# Side-chain swaps in a nanobody against a DUF1850 protein

The target, a DUF1850 domain-containing protein from Alphaproteobacteria: MNVCLLAGVLYTLSWTHSVEKVTWEEDWRVSKGRLVLVEARIQGSGAGMEPGEDAVLKNGFWRWRPKIPPLDRLILTQSYYATDYRLCWLGECHAMSDLAPDAPTVELTACP

The starting nanobody: EVQLVESGGGLVQPGGSLRLSCAASDYTISDYWNGWYRQAPGKGREFVAAISRRGITYYADSVKGRFTISRDNSKNTVYLQMNSLRAEDTAVYYCAASIGGPDVIGYWGQGTQVTVSS

Folding the sequences together gives this model.
């Protein structure tokens, strides 16, 4: 099941991390037809997580800017651990199960 | 282009061992979480093991004590040592890379078949 992201729009993907059991958030945008990670955030103390070396604690979250190349797609696994992905844009949040119902995996890509 | 290439799959008898390799190109494995997933026919992909950027390992309960994930940064390769194999371990095994763990995956390999049969 595919969900596509529009250029010019900032998306926040959030979920409960399957290993550390805290809220994880990622801001994504589209640039030149590919997905660019803008910022990553981990809620709480950051203990047991591996935030970037540039991470700062602000408003209850450790935040940093991961240095990864742009990606063609992201795959959200319906792993036995993670079930509560949410995607937010333009001030509104949607459960991934509403956007891509009954999908064992979800692919996020740039919209054509 | 980033590529992950699995190898080492095959046919093995119950109780046997296999070692899977995942060779990475165009990215440095120590900058990412690396993981192994498996998929049996008609099922979704199931988490097997992960190794964090700092080298901390995590395992699914079904494989703890039998499987070991490791990496060799000098060869840019991730490994899965599989011991005491059982019929229920039969699956296609995929390596994967991500920024923050096993939930949101940026890169997948093509998979290697492991078949455990007498």
């Amino acid at each position: 099941m595919n969900v596509c992201l529009l250029a010019g729009v900032l998306y926040t993907l959030s979920w409960t991390h399957s290993v550390e059991k805290v809220t994880w958030e990622e801001d994504w945008r589209v640039s030149k037809g590919r997905l660019v990670l803008v910022e990553a955030r981990i809620q709480g103390s950051g203990a047991g997580m591996e935030p970037g070396e540039d991470a700062v604690l602000k408003n209850g979250f450790w935040r940093w800017r991961p240095k990864i190349p742009p990606l063609d797609r992201l795959i959200l696994t319906q792993s036995y651990y993670a079930t509560d992905y949410r995607l937010c844009w333009l001030g509104e949040c949607h459960a991934m199960s509403d956007l891509a119902p009954d999908a064992p995996t979800v692919e996020l890509t740039a919209c054509p | 282009e980033v590529q992950l290439v699995e190898s080492g799959g095959g046919l093995v008898q119950p109780g046997g061992s296999l070692r899977l390799s995942c060779a990475a190109s165009d990215y440095t494995i120590s900058d990412y979480w690396n993981g192994w997933y498996r998929q049996a026919p008609g099922k979704g992909r199931e988490f097997v093991a992960a190794i964090s950027r700092r080298g901390i390992t995590y395992y699914a309960d079904s494989v703890k004590g039998r499987f070991t994930i490791s990496r060799d940064n000098s060869k840019n390769t991730v490994y899965l040592q599989m011991n005491s194999l059982r019929a229920e371990d039969t699956a296609v095994y995929y390596c994967a890379a991500s920024i923050g763990g096993p939930d949101v995956i940026g890169y997948w390999g093509q998979g290697t078949q492991v078949t455990v049969s007498s």

Residues are numbered sequentially along each chain, without an antibody numbering scheme. All structures and effects on binding are computed, and none has been tested experimentally.

The site combines target strands bearing Trp15, His17 and Leu74 to Leu76 with neighboring loops. The nanobody's CDR3 lies against these strands, CDR2 meets the target's Val19 and Glu50, and CDR1 touches its Ile68. Each variant is compared with its parent, the best design at that point.

## Tyr58Phe/Ile99Glu

Engagement of the target by the Tyr58Phe/Ile99Glu variant is predicted to stay about the same. In CDR2, Phe58 rests on target Val19 as the tyrosine does. In CDR3, Glu99 keeps the contact with target Pro66, gives up Ile68, and adds packing on Leu37 and a hydrogen bond to Trp64. The exchange brings no clear net benefit here, so the parent stays.

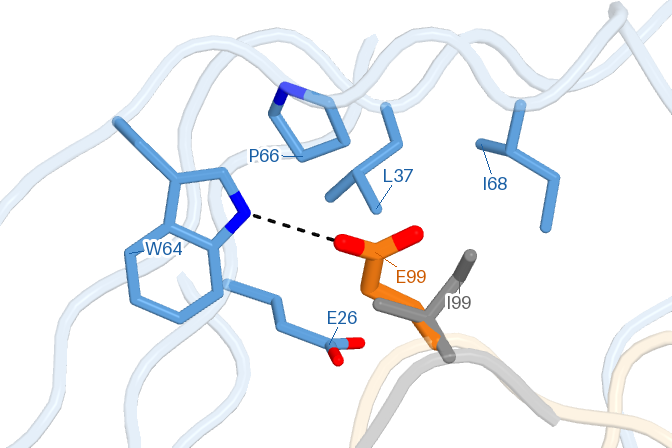
Ile99Glu near target Leu37, Trp64, Pro66 and Ile68, with the old side chain gray, the new one orange and target residues blue. Here and below, any dashes link polar atoms that lie close in one sampled model; only those that persist from model to model count as bonds in the text.

## Asp103Ile

In silico, Asp103Ile should lower affinity sharply. The parent's Asp103, in CDR3, hydrogen-bonds to target Trp15 and to both the side chain and backbone of Ser18, while its own backbone bonds to Tyr85. Isoleucine has no polar side-chain atoms to offer, which probably explains why the variant finds no reliable pose.

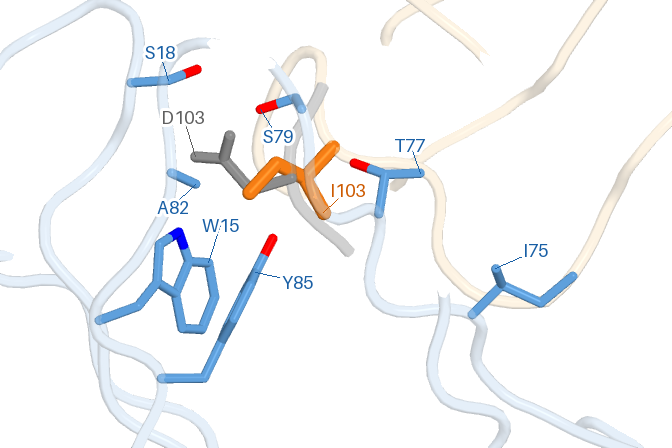
Asp103Ile laid onto the parent's pose, beside target Trp15, Ser18 and Tyr85.

## Asp103Gln/Ile105Pro

After Asp103Gln/Ile105Pro, the predicted affinity is far lower, and no convincing complex forms. Glutamine is polar but longer than aspartate and uncharged. The parent's Ile105 pairs backbone to backbone with target Ile75, and proline, lacking an amide hydrogen, suits such pairing poorly. Either swap could be responsible.

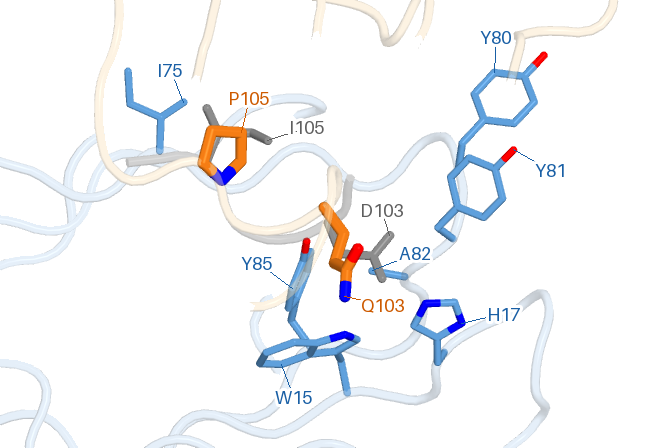
Asp103Gln/Ile105Pro with target Trp15, Ile75 and Tyr85.

## Asp103Gly/Ile105Val

For Asp103Gly/Ile105Val, the computed verdict is a large loss, again without a dependable pose. Valine can still offer its backbone to target Ile75, whereas glycine removes the whole side chain that bonds to target Trp15 and Ser18. Position 103 is therefore the likelier cause.

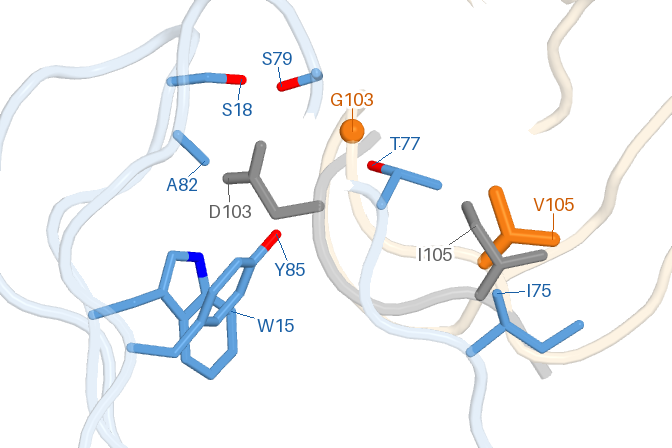
Asp103Gly/Ile105Val laid onto the parent's pose, near target Trp15, Ser18 and Ile75.

## Tyr32Phe/Tyr107Ile

Introducing Tyr32Phe/Tyr107Ile is expected to raise binding. Phe32 in CDR1 still sits against target Ile68, and Ile107 in CDR3 against target Leu71. Elsewhere, the binder's Tyr37 and the backbone of its Asp103 pick up target Thr77. Fully nonpolar side chains may suit the two aliphatic partners better, though neither swap can be credited alone. This variant becomes the parent.

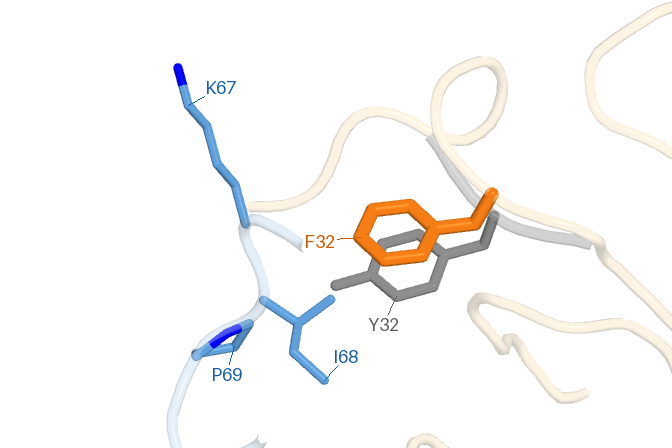
Tyr32Phe beside target Lys67, Ile68 and Pro69.

## Gly100Pro/Gly101Met

Gly100Pro/Gly101Met makes modeled binding weaker. Pro100 packs against target Trp15, His17 and Trp24, and the backbone hydrogen bond to His17 passes from binder residue 100 to 101. Meanwhile, the binder's Ile99 loses target Pro66, and its Tyr37 and Asp103 lose contacts with target Thr77. The glycines may allow a CDR3 shape that matters more than the added packing, and the parent keeps them.

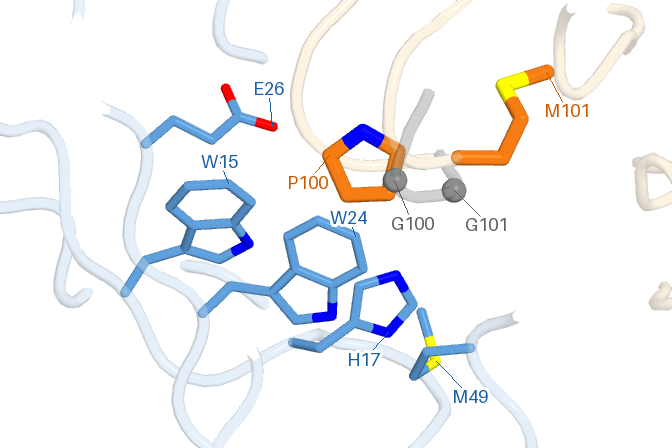
Gly100Pro/Gly101Met with target Trp15, His17 and Trp24.

## Tyr58Phe/Ile105Val

Engagement of the target by the Tyr58Phe/Ile105Val variant is predicted to strengthen. Phe58 stays on target Val19, and Val105 preserves both the backbone pairing with target Ile75 and the packing on Thr77. The contacts are unchanged, so they do not explain the gain. Both swaps are carried forward.

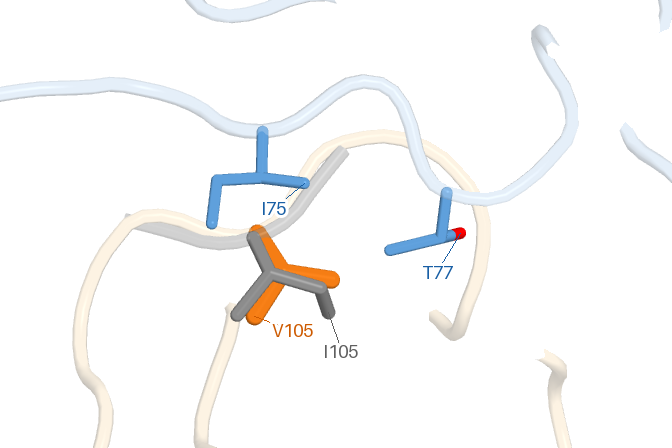
Ile105Val against target Ile75 and Thr77.

## Asp103Asn/Val105Ile

In silico, Asp103Asn/Val105Ile should reduce affinity drastically, and the pose becomes unreliable. Isoleucine at 105 is compatible with earlier parents, which points to Asn103. Asparagine has nearly the shape of aspartate, but trades an acceptor oxygen for a donor group and loses the charge. Target Trp15 and Ser18 seem to need the carboxylate itself.

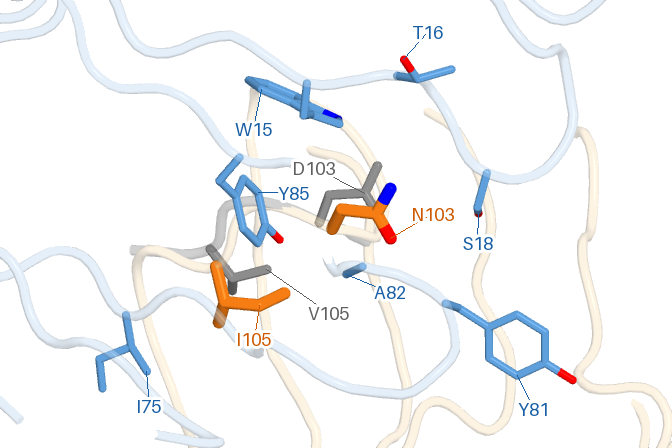
Asp103Asn/Val105Ile with target Trp15, Ser18, Ile75 and Tyr85.

## Val104Lys

After Val104Lys, the computed affinity is much lower. The parent's Val104 nestles among target Leu13, Trp15, Leu74, Leu76 and Tyr85. Lysine reaches target Glu26 for a salt bridge but loses Leu13 and Tyr85, and the binder's Tyr37 and Val105 slip off target Thr77. The ion pair apparently cannot repay the cost of putting a long, charged side chain into a hydrophobic pocket.

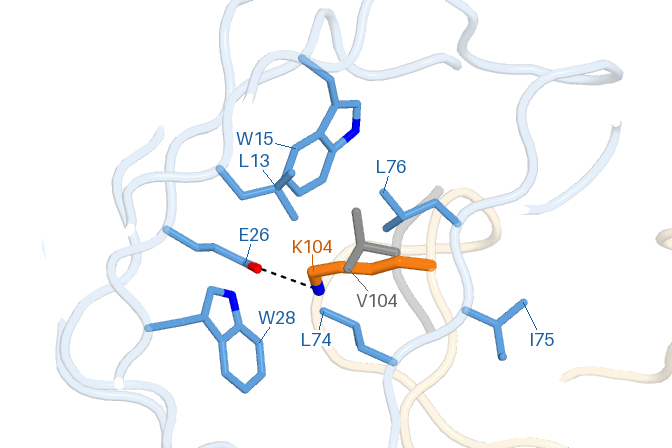
Val104Lys among target Leu13, Trp15, Glu26, Leu74 and Leu76.

## Arg54Lys/Gly101Pro

For Arg54Lys/Gly101Pro, the predicted verdict is a heavy loss. Lys54 in CDR2 keeps the arginine's packing and backbone bond with target Glu50. Pro101 gains a backbone bond to target His17 as the binder's Gly100 loses its own, and binder Tyr37 leaves target Thr77. This echoes Gly100Pro/Gly101Met and suggests a distorted CDR3, although the lysine may contribute.

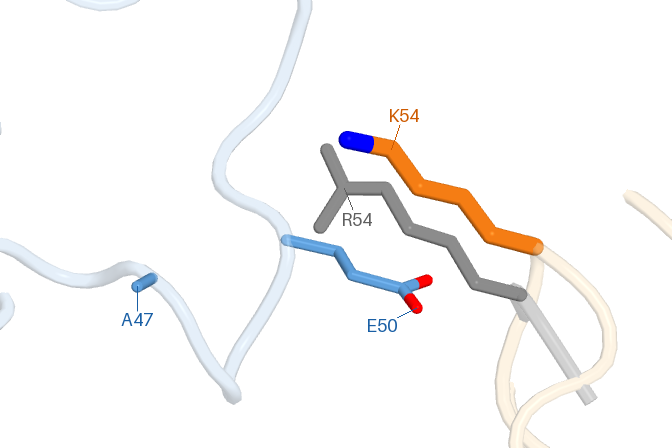
Arg54Lys near target Ala47 and Glu50.

## Arg53Leu/Arg54Tyr

Introducing Arg53Leu/Arg54Tyr is expected to lower binding. In the parent, both arginines make backbone hydrogen bonds to target Glu50, and Arg53 also bonds to the backbone of target Glu50 and Pro51. Leu53 only grazes Glu50, Tyr54 merely packs against it, and the binder's Ser52 loses its bond to it too. Stripping hydrogen bonds and positive charge from around an acidic residue plausibly accounts for the drop.

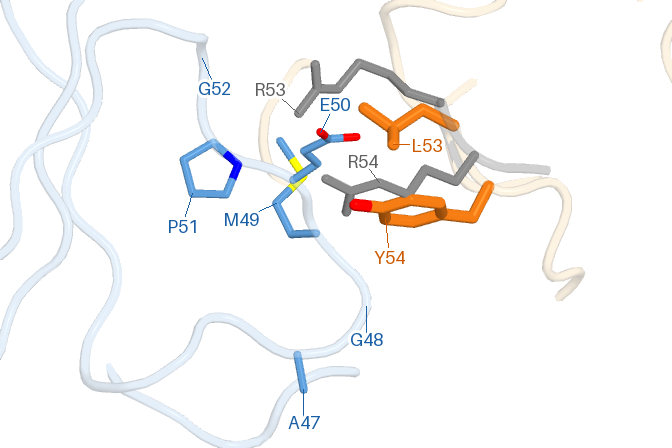
Arg53Leu/Arg54Tyr along target Met49, Glu50 and Pro51.

## Phe58Trp/Asp103Tyr

Phe58Trp/Asp103Tyr makes predicted binding far weaker and leaves no trustworthy pose. Tyrosine puts a bulky ring where a small carboxylate fits against target Trp15 and Ser18. Since that swap could explain the result alone, we learn little about tryptophan against target Val19.

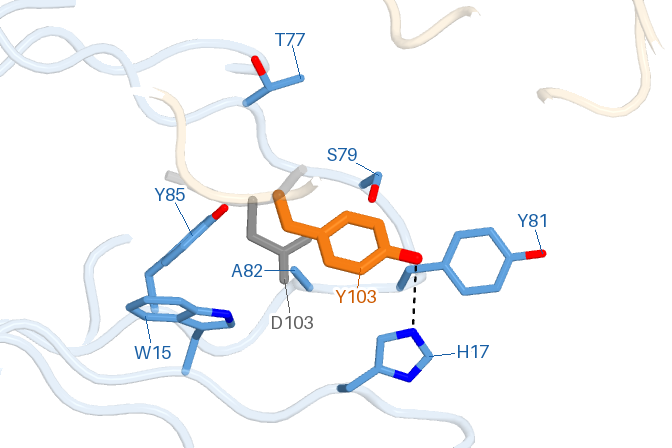
Asp103Tyr with target Trp15, Thr77 and Tyr85.

## Phe58Pro/Asp103Ser

Modeled engagement of the target by the Phe58Pro/Asp103Ser variant falls steeply, with no well-defined complex. Serine is small and polar, but one hydroxyl is unlikely to reproduce the aspartate's hydrogen bonds. Proline also removes the ring that covers target Val19 and may disturb the binder's strand, so the two effects cannot be separated.

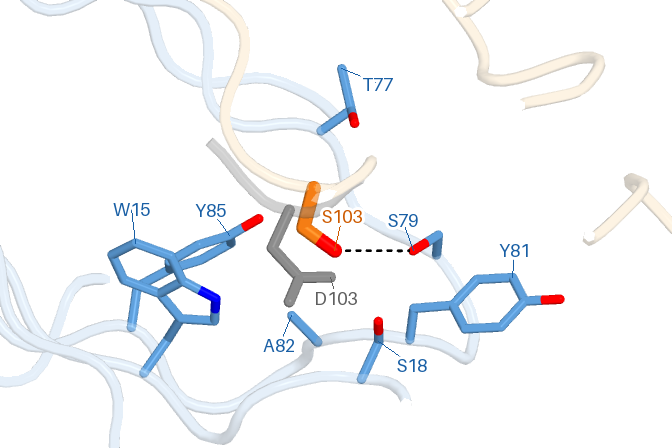
Asp103Ser near target Trp15, Ser18 and Tyr85.

## Trp33Tyr/Gly106Arg

In silico, Trp33Tyr/Gly106Arg should lower affinity greatly. In the parent, Trp33 of CDR1 and Gly106 of CDR3 only brush the target. Tyr33 makes no lasting contact, while Arg106 forms a salt bridge with target Glu26. The pose shifts, pulling the binder's Phe58 and Pro102 off target Val19. Making room for the arginine may be what displaces the nanobody.

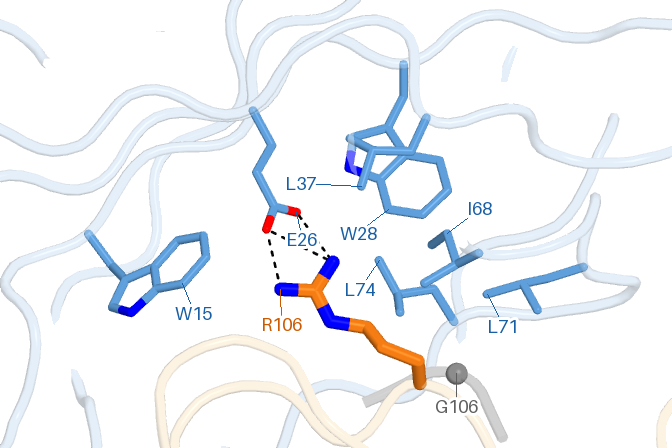
Gly106Arg with target Glu26, Leu71 and Leu74.

## Arg53Thr/Gly106Asn

After Arg53Thr/Gly106Asn, the expected affinity is far lower. Asn106 adds packing on target Leu71, but Thr53 hardly reaches target Glu50. The hydrogen bonds of Arg53 disappear, as does the backbone bond from binder Arg54 to Glu50. A loosened CDR2 is a likely cause, though replacing Gly106 may also cost something.

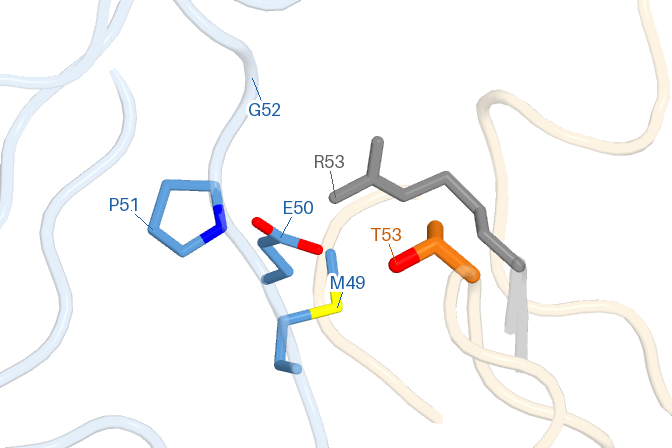
Arg53Thr beside target Met49, Glu50 and Pro51.

## Ile99Glu

For Ile99Glu, the computed verdict is a gain. The parent's isoleucine only packs, against target Leu37, Pro66 and Ile68. Glutamate keeps Leu37 and Pro66 and adds hydrogen bonds to target Trp64 and the backbone of Lys67 and Ile68. Nearby, the binder's Asp31 gains a salt bridge with target Lys67. The carboxylate seems to satisfy donors that isoleucine cannot, and the swap is kept.

Together with Tyr58Phe, this swap is about neutral in the starting design. Its value may therefore depend on Phe32, Val105 or Ile107, which that design lacks.

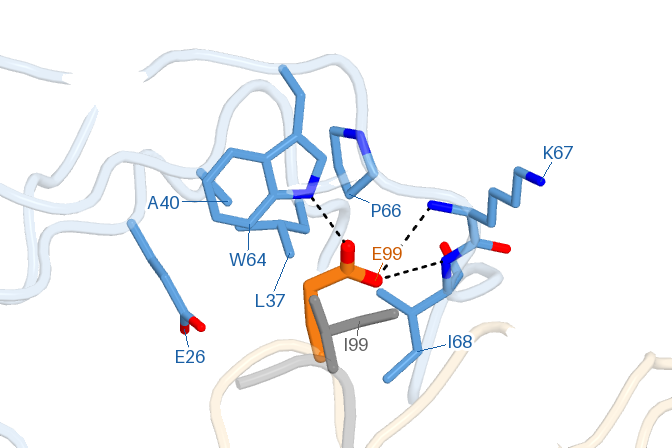
Ile99Glu among target Leu37, Trp64, Pro66, Lys67 and Ile68.

## The resulting design

The best design carries Tyr32Phe/Tyr58Phe/Ile99Glu/Ile105Val/Tyr107Ile. It is predicted to bind far better than the start, with a confidently modeled interface.

Its sequence: EVQLVESGGGLVQPGGSLRLSCAASDYTISDFWNGWYRQAPGKGREFVAAISRRGITFYADSVKGRFTISRDNSKNTVYLQMNSLRAEDTAVYYCAASEGGPDVVGIWGQGTQVTVSS

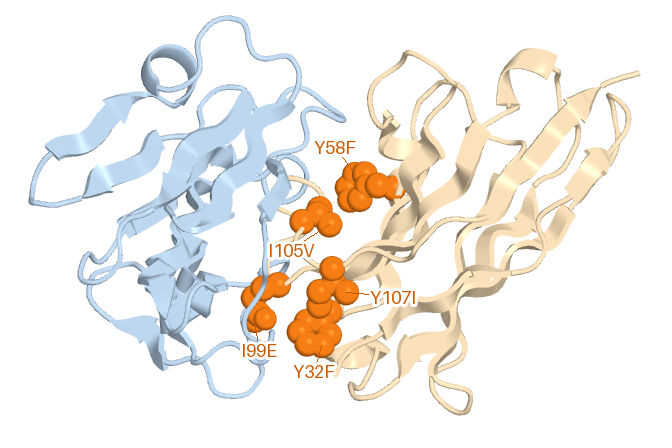
The whole final complex, with the target pale blue, the binder pale orange and the side chains that differ from the start as orange spheres.

## What this target wants

The predictions favor a CDR3 anchored by Asp103 at target Trp15 and Ser18. Every variant that replaces it loses a reliable pose, even with asparagine. Beside it, they favor a compact hydrophobic Val104 in the pocket around target Leu13, Leu74 and Leu76, and a β-branched residue at 105 whose backbone pairs with target Ile75. In the final background, Glu99 is preferred for reaching target Trp64 and the Lys67–Ile68 backbone.

Around this core, the models favor Ser52, Arg53 and Arg54 holding target Glu50. They also favor nonpolar Phe32, Phe58 and Ile107 against target Ile68, Val19 and Leu71, respectively, although these three arrive only in paired swaps.

The predictions argue against putting a charge at 104, removing Arg53, or replacing the glycines at 100, 101 and 106, with the evidence for Arg53 and the glycines again coming from pairs. Both variants that reach target Glu26 with a salt bridge fare much worse, so a new contact seems worthwhile only when the existing ones can stay in place.